A binder for the hydrogenase maturation protease of Ammonifex faces a mixed chemical problem. The site combines exposed leucine, isoleucine and phenylalanine side chains with acidic and basic groups, spread over helices and loops. Covering a nonpolar surface is favorable, but stripping water from a neighboring charge is costly unless that charge finds a partner.

The target sequence is: MKLVEAIGKKFRAKKNVLVIGVGNAYRSDDAVGLVAARRIAEKGLTDVEVVNQTGDGAALIELWQDAGTVILVDIVQADAQPGSIHRFEAGVRPVPEEYFHYSTHLFGVAEAVELARALKKLPPRLIVYGVKGKDLSPGTNLSPEVEAAVPEVVDRALQDIHAAGATGELH

The starting design, a helical minibinder of 76 residues, is: QHHDHLDEKLDEVLELFEGLEDDPDQEEVVKAIKKIANRKYKKYGPKGIEEVFEAFKKQFEVLKKFEKEQAKKKKQ

Here is the predicted structure of the unmutated complex.
Amino acid sequence: MKLVEAIGKKFRAKKNVLVIGVGNAYRSDDAVGLVAARRIAEKGLTDVEVVNQTGDGAALIELWQDAGTVILVDIVQADAQPGSIHRFEAGVRPVPEEYFHYSTHLFGVAEAVELARALKKLPPRLIVYGVKGKDLSPGTNLSPEVEAAVPEVVDRALQDIHAAGATGELH
Amino acid sequence: QHHDHLDEKLDEVLELFEGLEDDPDQEEVVKAIKKIANRKYKKYGPKGIEEVFEAFKKQFEVLKKFEKEQAKKKKQ
């Protein structure tokens, strides 16, 4: 663990809301979760932690152990229009594994949710947003349809953050 | 046969639970692992079973480490 990360972790108060952006910045639409998470982080909410991840299932379960509400944003493969948004209450029902399976992660988001449920290691609330991708070729830009979905995903995630009682106000 | 191989891997997994502070329902964990392993078997064949159990073992070691760290902090 780098010294800067250790210092930052020790000085942070525990936060009830964790936002996880999942993706690869160099696979075009596979960056959508990272882009959405960055937009949420730019709101400067003091009771929300925002983290990027590649989608490795073991890393996800470790990351969410102390969080009250987890909001995860990822690309999905769905029979739907590019840019469509799919919201899952993963603490209540399994996520459709075929939506989240891109051959690079044998043990990814869907598998992590299933095992965490069985191990009783799910956070009290886990919300998963999937954005239907169009272009997964190498590249650093979102396709127009996926880029257009980002403001809506961010707005919906902010509503969930507000419902969890997390605000930017200090009292 | 893949059934015998799966049963051997499941026995190994169940032994890993003895160190957890929270005692998970072993039947539910076995059910979840079987479900995931069977799906990966359909896509990747026998190698899919091996990779599921290796990923679970790594996941389990992470959880044990996390619990030890939390227990140490509570003693402070």

All structures and outcomes here are computed predictions, with nothing measured in a laboratory. Each trial is compared with the baseline, the best design so far. Target residues are labelled as such, and all others belong to the binder.

## Trial 1: Ile36Val and Glu51Tyr

Ile36, in helix 2, rests against target Glu111, while Glu51, in helix 3, lies on target Leu106. Replacing them with valine and tyrosine gives a large predicted loss, and the baseline stands. The binder can no longer be placed reliably, so contacts cannot show whether the shorter side chain or the bulkier one is responsible.

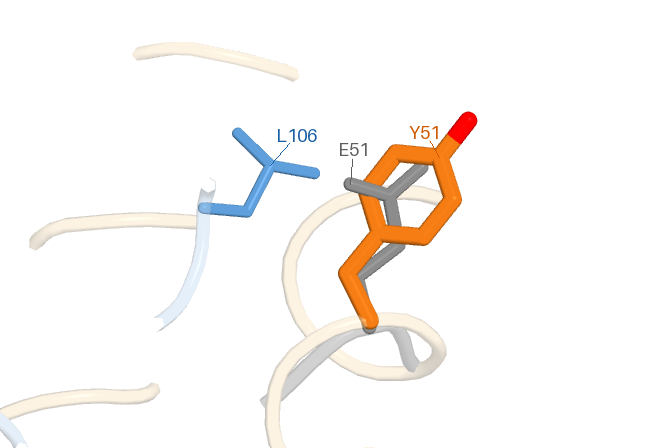
Glu51Tyr is shown with the old side chain in gray, the new one in orange and target Leu106 in blue. Throughout, dashed lines are the polar contacts of just the one model drawn; only those that persist from model to model count as bonds in the text.

## Trial 2: Glu28Lys and Ala55Arg

Glu28 in helix 2 grazes target Ala118, and Ala55 in helix 3 sits against target Phe107. Making both basic is expected to hurt, and neither is kept. No dependable binding arrangement emerges. Arginine may fit poorly in alanine's space beside an aromatic ring, though the charge reversal could also contribute.

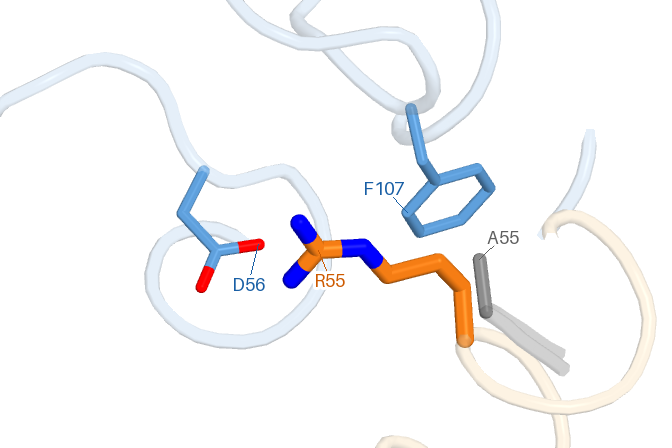
Ala55Arg is shown with target Asp56 and Phe107.

## Trial 3: Lys40Ser

Lys40 in helix 2 lies along target Leu106 and Glu111, hydrogen bonding to the leucine's backbone and forming a salt bridge with the glutamate. Serine brings a predicted loss and is dropped. The binder's placement becomes uncertain, perhaps because a short polar side chain gives up nonpolar packing as well as lysine's polar bonds.

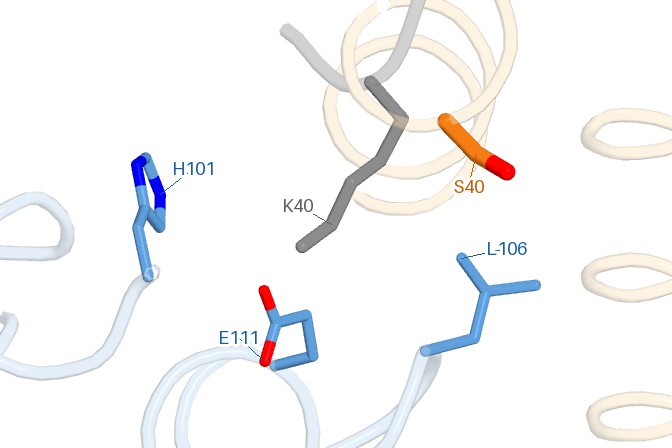
Lys40Ser appears with target His101, Leu106 and Glu111.

## Trial 4: Ala32Val

Ala32 in helix 2 only just reaches target Glu114 and Ala118. Valine is expected to help, and it enters the baseline. Its two extra methyl groups plausibly fill a gap, since it now packs against both residues. Elsewhere, Arg39 gains a salt bridge to target Glu114, Phe56 meets target Phe107, and Lys58 meets target Ala58.

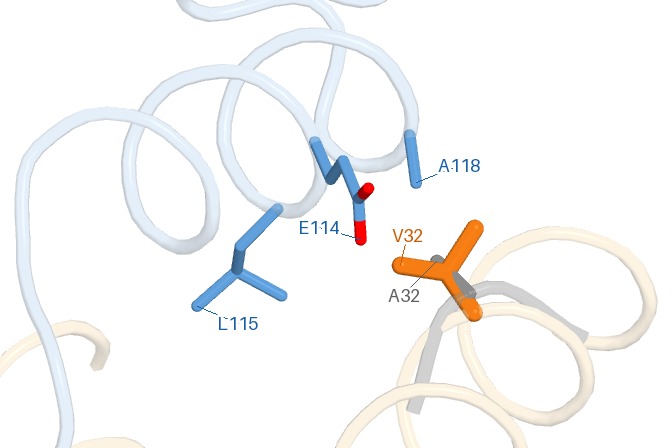
Ala32Val is shown with target Glu114, Leu115 and Ala118.

## Trial 5: Ile36His

In this baseline, Ile36 contacts target Glu111 and Glu114. Histidine is expected to hurt badly and is rejected. No reliable complex is predicted, but a flat, polar ring probably cannot reproduce isoleucine's fit against the glutamates' methylene groups. A strict shape requirement would also fit the loss in trial 1.

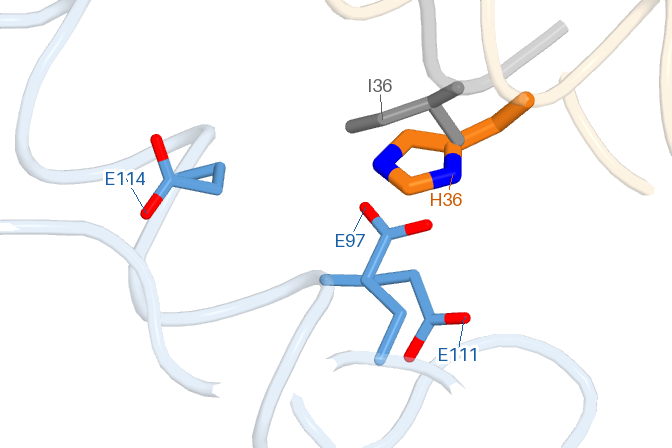
Ile36His appears with target Glu97, Glu111 and Glu114.

## Trial 6: Asp22Tyr and Val29Tyr

The loop residue Asp22 forms a salt bridge with target Lys121, and Val29 in helix 2 nestles against target Ala118 and Leu119. Two tyrosines produce a large predicted loss, leaving the baseline unchanged. The binder finds no convincing position. Removing a charge pair, crowding a snug contact, or both could be responsible.

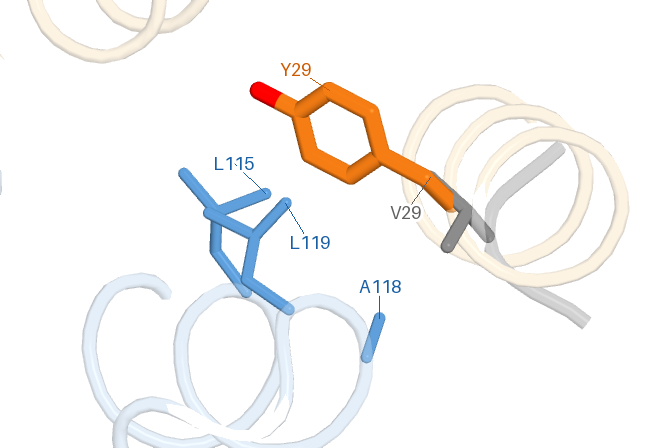
Val29Tyr is shown with target Leu115, Ala118 and Leu119.

## Trial 7: Gln59Leu and Phe66Tyr

In helix 3, Gln59 touches target Ile61 and Leu115 and hydrogen bonds to the backbone of target Ala58. Phe66 lies over target Gln65 and Asp66. The pair yields a large predicted gain and is carried forward.

Leu59 gives up the hydrogen bond but packs among target Ala58, Ile61, Phe107 and Leu115, a nonpolar group that probably suits it better than an amide. Tyr66 retains the ring's contacts and adds a hydrogen bond to target Asp66. Phe17 also reaches target Leu119, and Val32 target Leu115. Neither substitution can be credited alone.

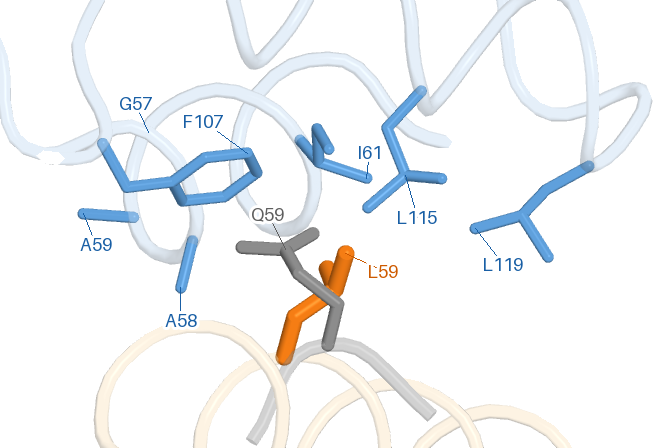
Gln59Leu appears among target Ala58, Ile61, Phe107, Leu115 and Leu119.

## Trial 8: Ile33Val and Glu51Asp

Both substitutions remove one carbon: from Ile33 in helix 2, which brushes target Leu115, and from Glu51, on target Leu106. The prediction is essentially unchanged, so the baseline stays. Both contacts persist, suggesting some tolerance for shortening, although Phe60 parts from target Leu119.

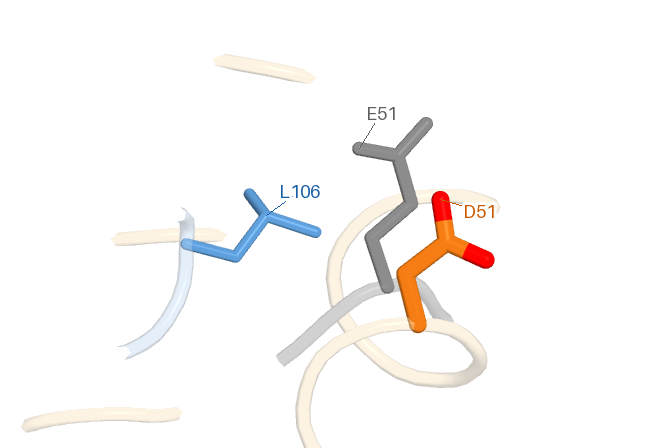
Glu51Asp is shown with target Leu106.

## Trial 9: Val32Tyr and Leu59Phe

Val32 touches target Glu114, Leu115 and Ala118, while Leu59 occupies the nonpolar patch around target Ile61. Aromatic rings at both positions are expected to hurt and are not adopted. Tyr32 retains only target Glu114. Phe59 leaves target Ala58 but adds target Gly57, Ala112, Ala116 and Leu119. More contact need not mean a better fit, and either ring may be too large.

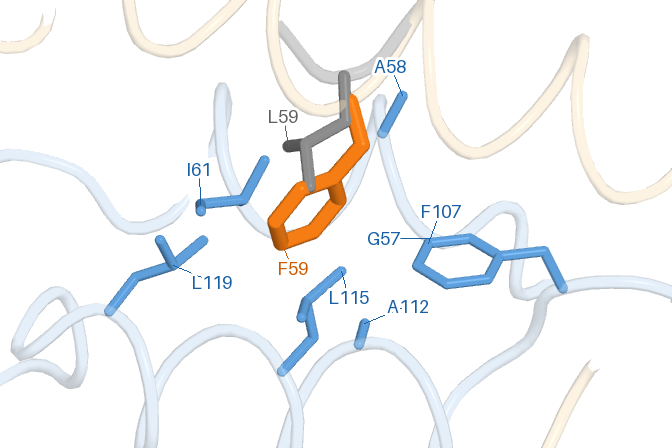
Leu59Phe appears among target residues including Ile61, Phe107, Ala112 and Leu115.

## Trial 10: Arg39Lys and Val62Leu

Arg39 in helix 2 lies against target Glu97 while pairing its charge with target Glu114. Val62 in helix 3 touches target Glu62. The result is a predicted gain, and both substitutions join the baseline.

Lys39 now both packs and forms a salt bridge with target Glu97, and the longer Leu62 extends to target Ala58. Leu63 moves from target Lys121 to target Gln65. Better charge geometry, broader packing, or both may explain the gain.

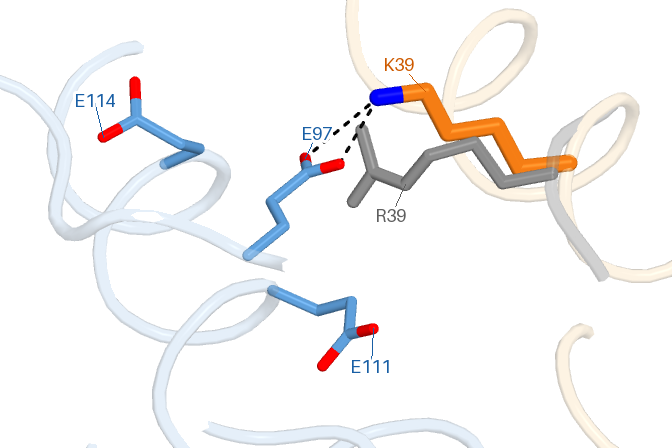
Arg39Lys is shown with target Glu97, Glu111 and Glu114.

## Trial 11: Lys35Arg and Leu63Ala

Lys35 in helix 2 has no lasting partner on the target, whereas Leu63 in helix 3 leans on target Gln65. A large predicted loss rules out this pair. Neither new residue holds a contact, and the binder shifts. Phe60 leaves target Leu119, Leu62 leaves target Ala58, and Tyr66 loses its hydrogen bond to target Asp66. Leucine's bulk may brace this end of the helix.

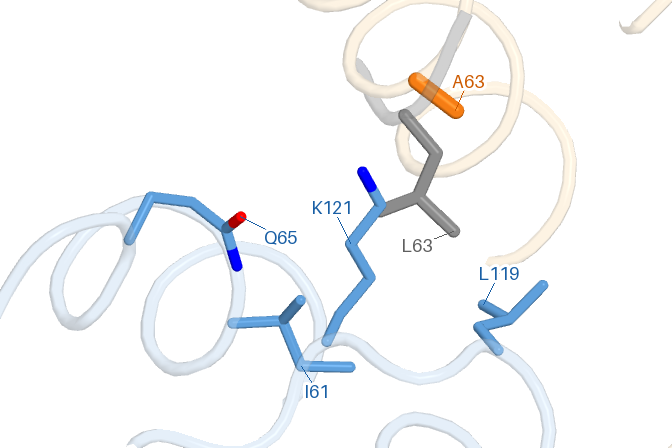
Leu63Ala appears with target Ile61, Gln65, Leu119 and Lys121.

## Trial 12: Glu51Pro and Lys58Arg

Glu51 rests on target Leu106. Further along helix 3, Lys58 forms a salt bridge with target Asp56 and touches target Ala58. Together the substitutions are expected to hurt, and the baseline holds. Pro51 keeps its contact, while Arg58 keeps only the salt bridge. The lost packing may matter, as may proline's restricted backbone and missing amide hydrogen.

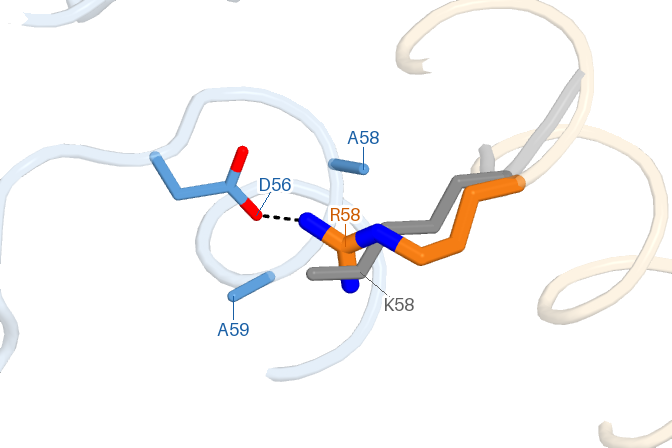
Lys58Arg is shown with target Asp56, Ala58 and Ala59.

## Trial 13: Pro24Val and Lys40Val

Pro24, in a loop, touches target Leu119, and Lys40 bonds to target Leu106 and Glu111. Two valines are predicted to be about neutral and are not retained. Val24 adds target Lys120, while Val40 keeps only the packing on target Leu106.

Elsewhere, Lys35 and Lys39 gain salt bridges to target Glu97 and Glu111, respectively, and Ile36 reaches target Phe107, but Val32, Ala55 and Lys58 each lose a contact. Nonpolar packing and rearranged charges may let valine serve where serine does not, though Val24 could be masking a cost.

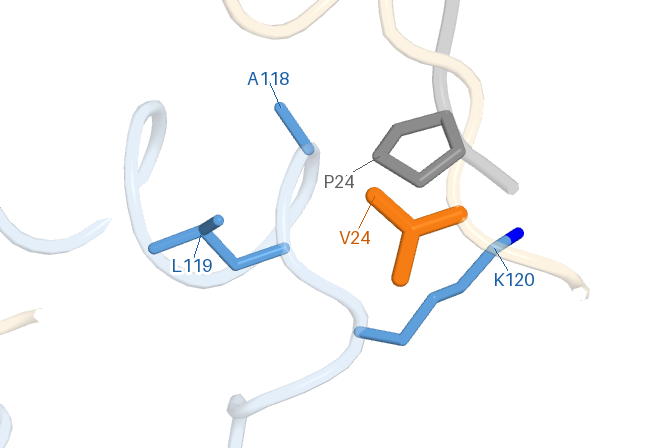
Pro24Val appears with target Ala118, Leu119 and Lys120.

## Trial 14: Pro24Val and Glu51Pro

Pro24 and Glu51 again start against target Leu119 and Leu106, respectively. This combination gives a predicted loss and is set aside. Both contacts survive, Val24 adds target Lys120 and Val52 meets target Leu106, but Leu62 loses target Ala58. Pro51 is shared with trial 12, which suggests, without proving, that it disturbs helix 3.

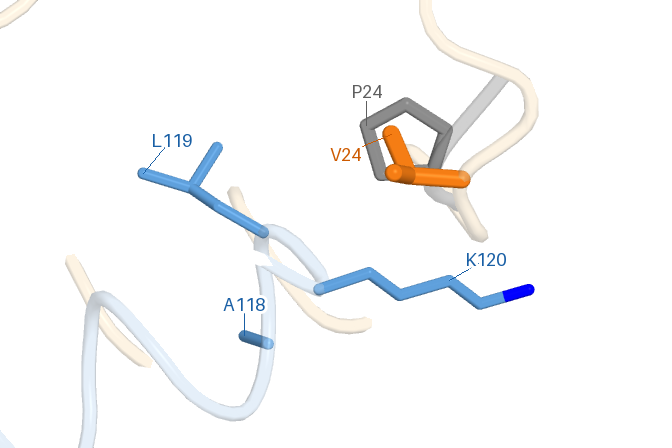
Pro24Val is shown beside target Ala118, Leu119 and Lys120.

## Trial 15: Glu28Met and Ile33Phe

Glu28 and Ile33 make only glancing contact with target Ala118 and Leu115, respectively. Methionine and phenylalanine here are expected to hurt, so neither is kept. Met28 settles on target Ala118, but Phe33 finds no stable partner. Asp23 and Asp25 gain hydrogen bonds to the target, while Phe17 loses target Leu119, Val32 loses target Ala118, and Lys39 loses its salt bridge. The new contacts apparently displace more useful ones.

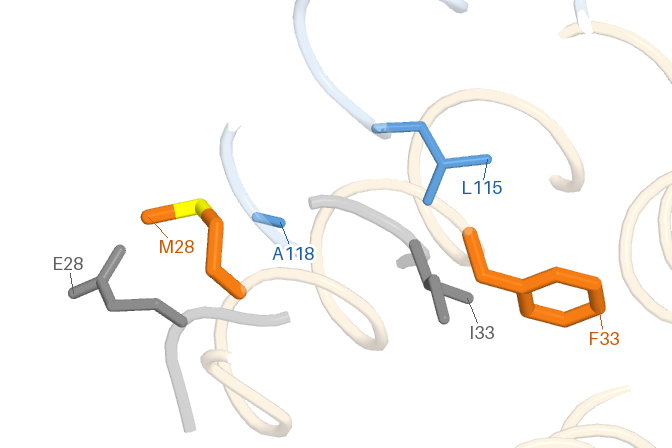
Glu28Met and Ile33Phe appear with target Leu115 and Ala118.

## Trial 16: Lys43Arg

Lys43 in helix 2 skims target His101. Arginine makes no appreciable predicted difference, and lysine stays. The contact remains marginal, which probably explains why either basic side chain serves.

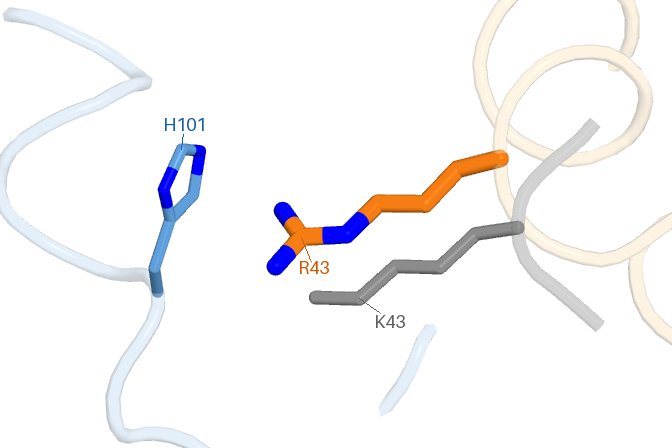
Lys43Arg is shown with target His101.

## Trial 17: Lys35Arg

Lys35, which lacks a steady partner, is now replaced alone. The predicted effect is neutral, and the baseline remains. Arg35 forms a salt bridge with target Glu97, perhaps adding little because Lys39 pairs with that residue in the baseline. This points to Leu63Ala as the likely cause of the loss in trial 11.

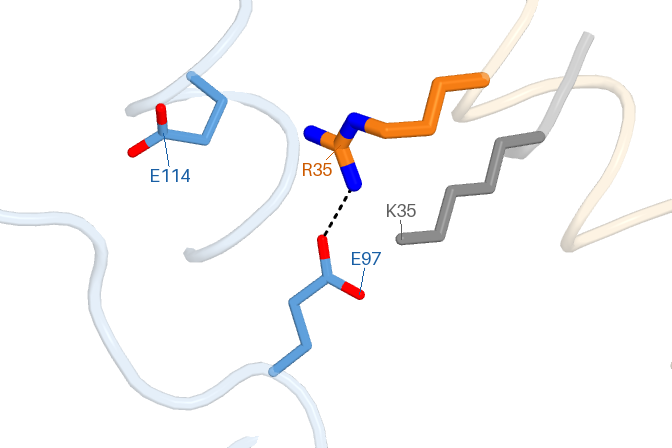
Lys35Arg appears with target Glu97 and Glu114.

## The resulting design

The best design combines Ala32Val, Arg39Lys, Gln59Leu, Val62Leu and Phe66Tyr. It represents a large predicted gain over the start, with a confidently modelled interface.

Its sequence is: QHHDHLDEKLDEVLELFEGLEDDPDQEEVVKVIKKIANKKYKKYGPKGIEEVFEAFKKLFELLKKYEKEQAKKKKQ

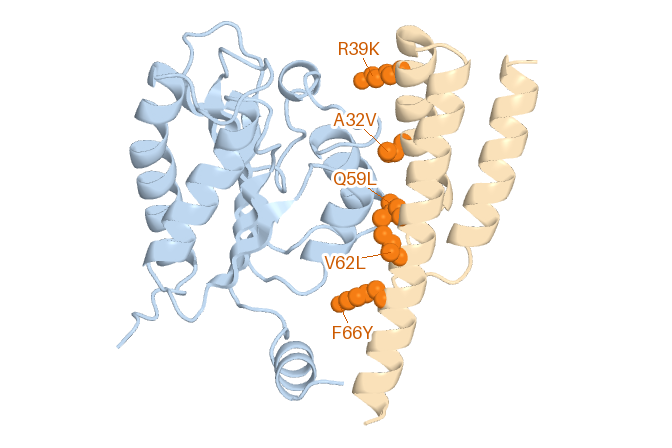
The whole complex shows the target in pale blue and the binder in pale orange, with substituted side chains as orange spheres.

## What the target asks of a binder

The predictions favor medium-sized aliphatic side chains on helices 2 and 3. Leu59 and Phe56 cover the patch around target Phe107 and Leu115, Val29 and Val32 meet target Ala118, and Ile36 fits against target Glu111. Leu62 and Leu63 extend this packing. Single substitutions support Val32 and Ile36, while the evidence for the leucines comes from pairs.

Around this center, the favored design matches polar groups: Lys39, Lys40 and Lys58 face target carboxylates, Asp22 and Glu67 pair with target Lys121, and Tyr66 hydrogen bonds to target Asp66. Positions 35 and 43 accept lysine or arginine.

The predictions disfavor histidine at 36, serine at 40 and, by inference, alanine at 63. With less certainty, they also argue against proline at 51 and against forcing larger side chains into the close contacts at 29, 32, 55 and 59.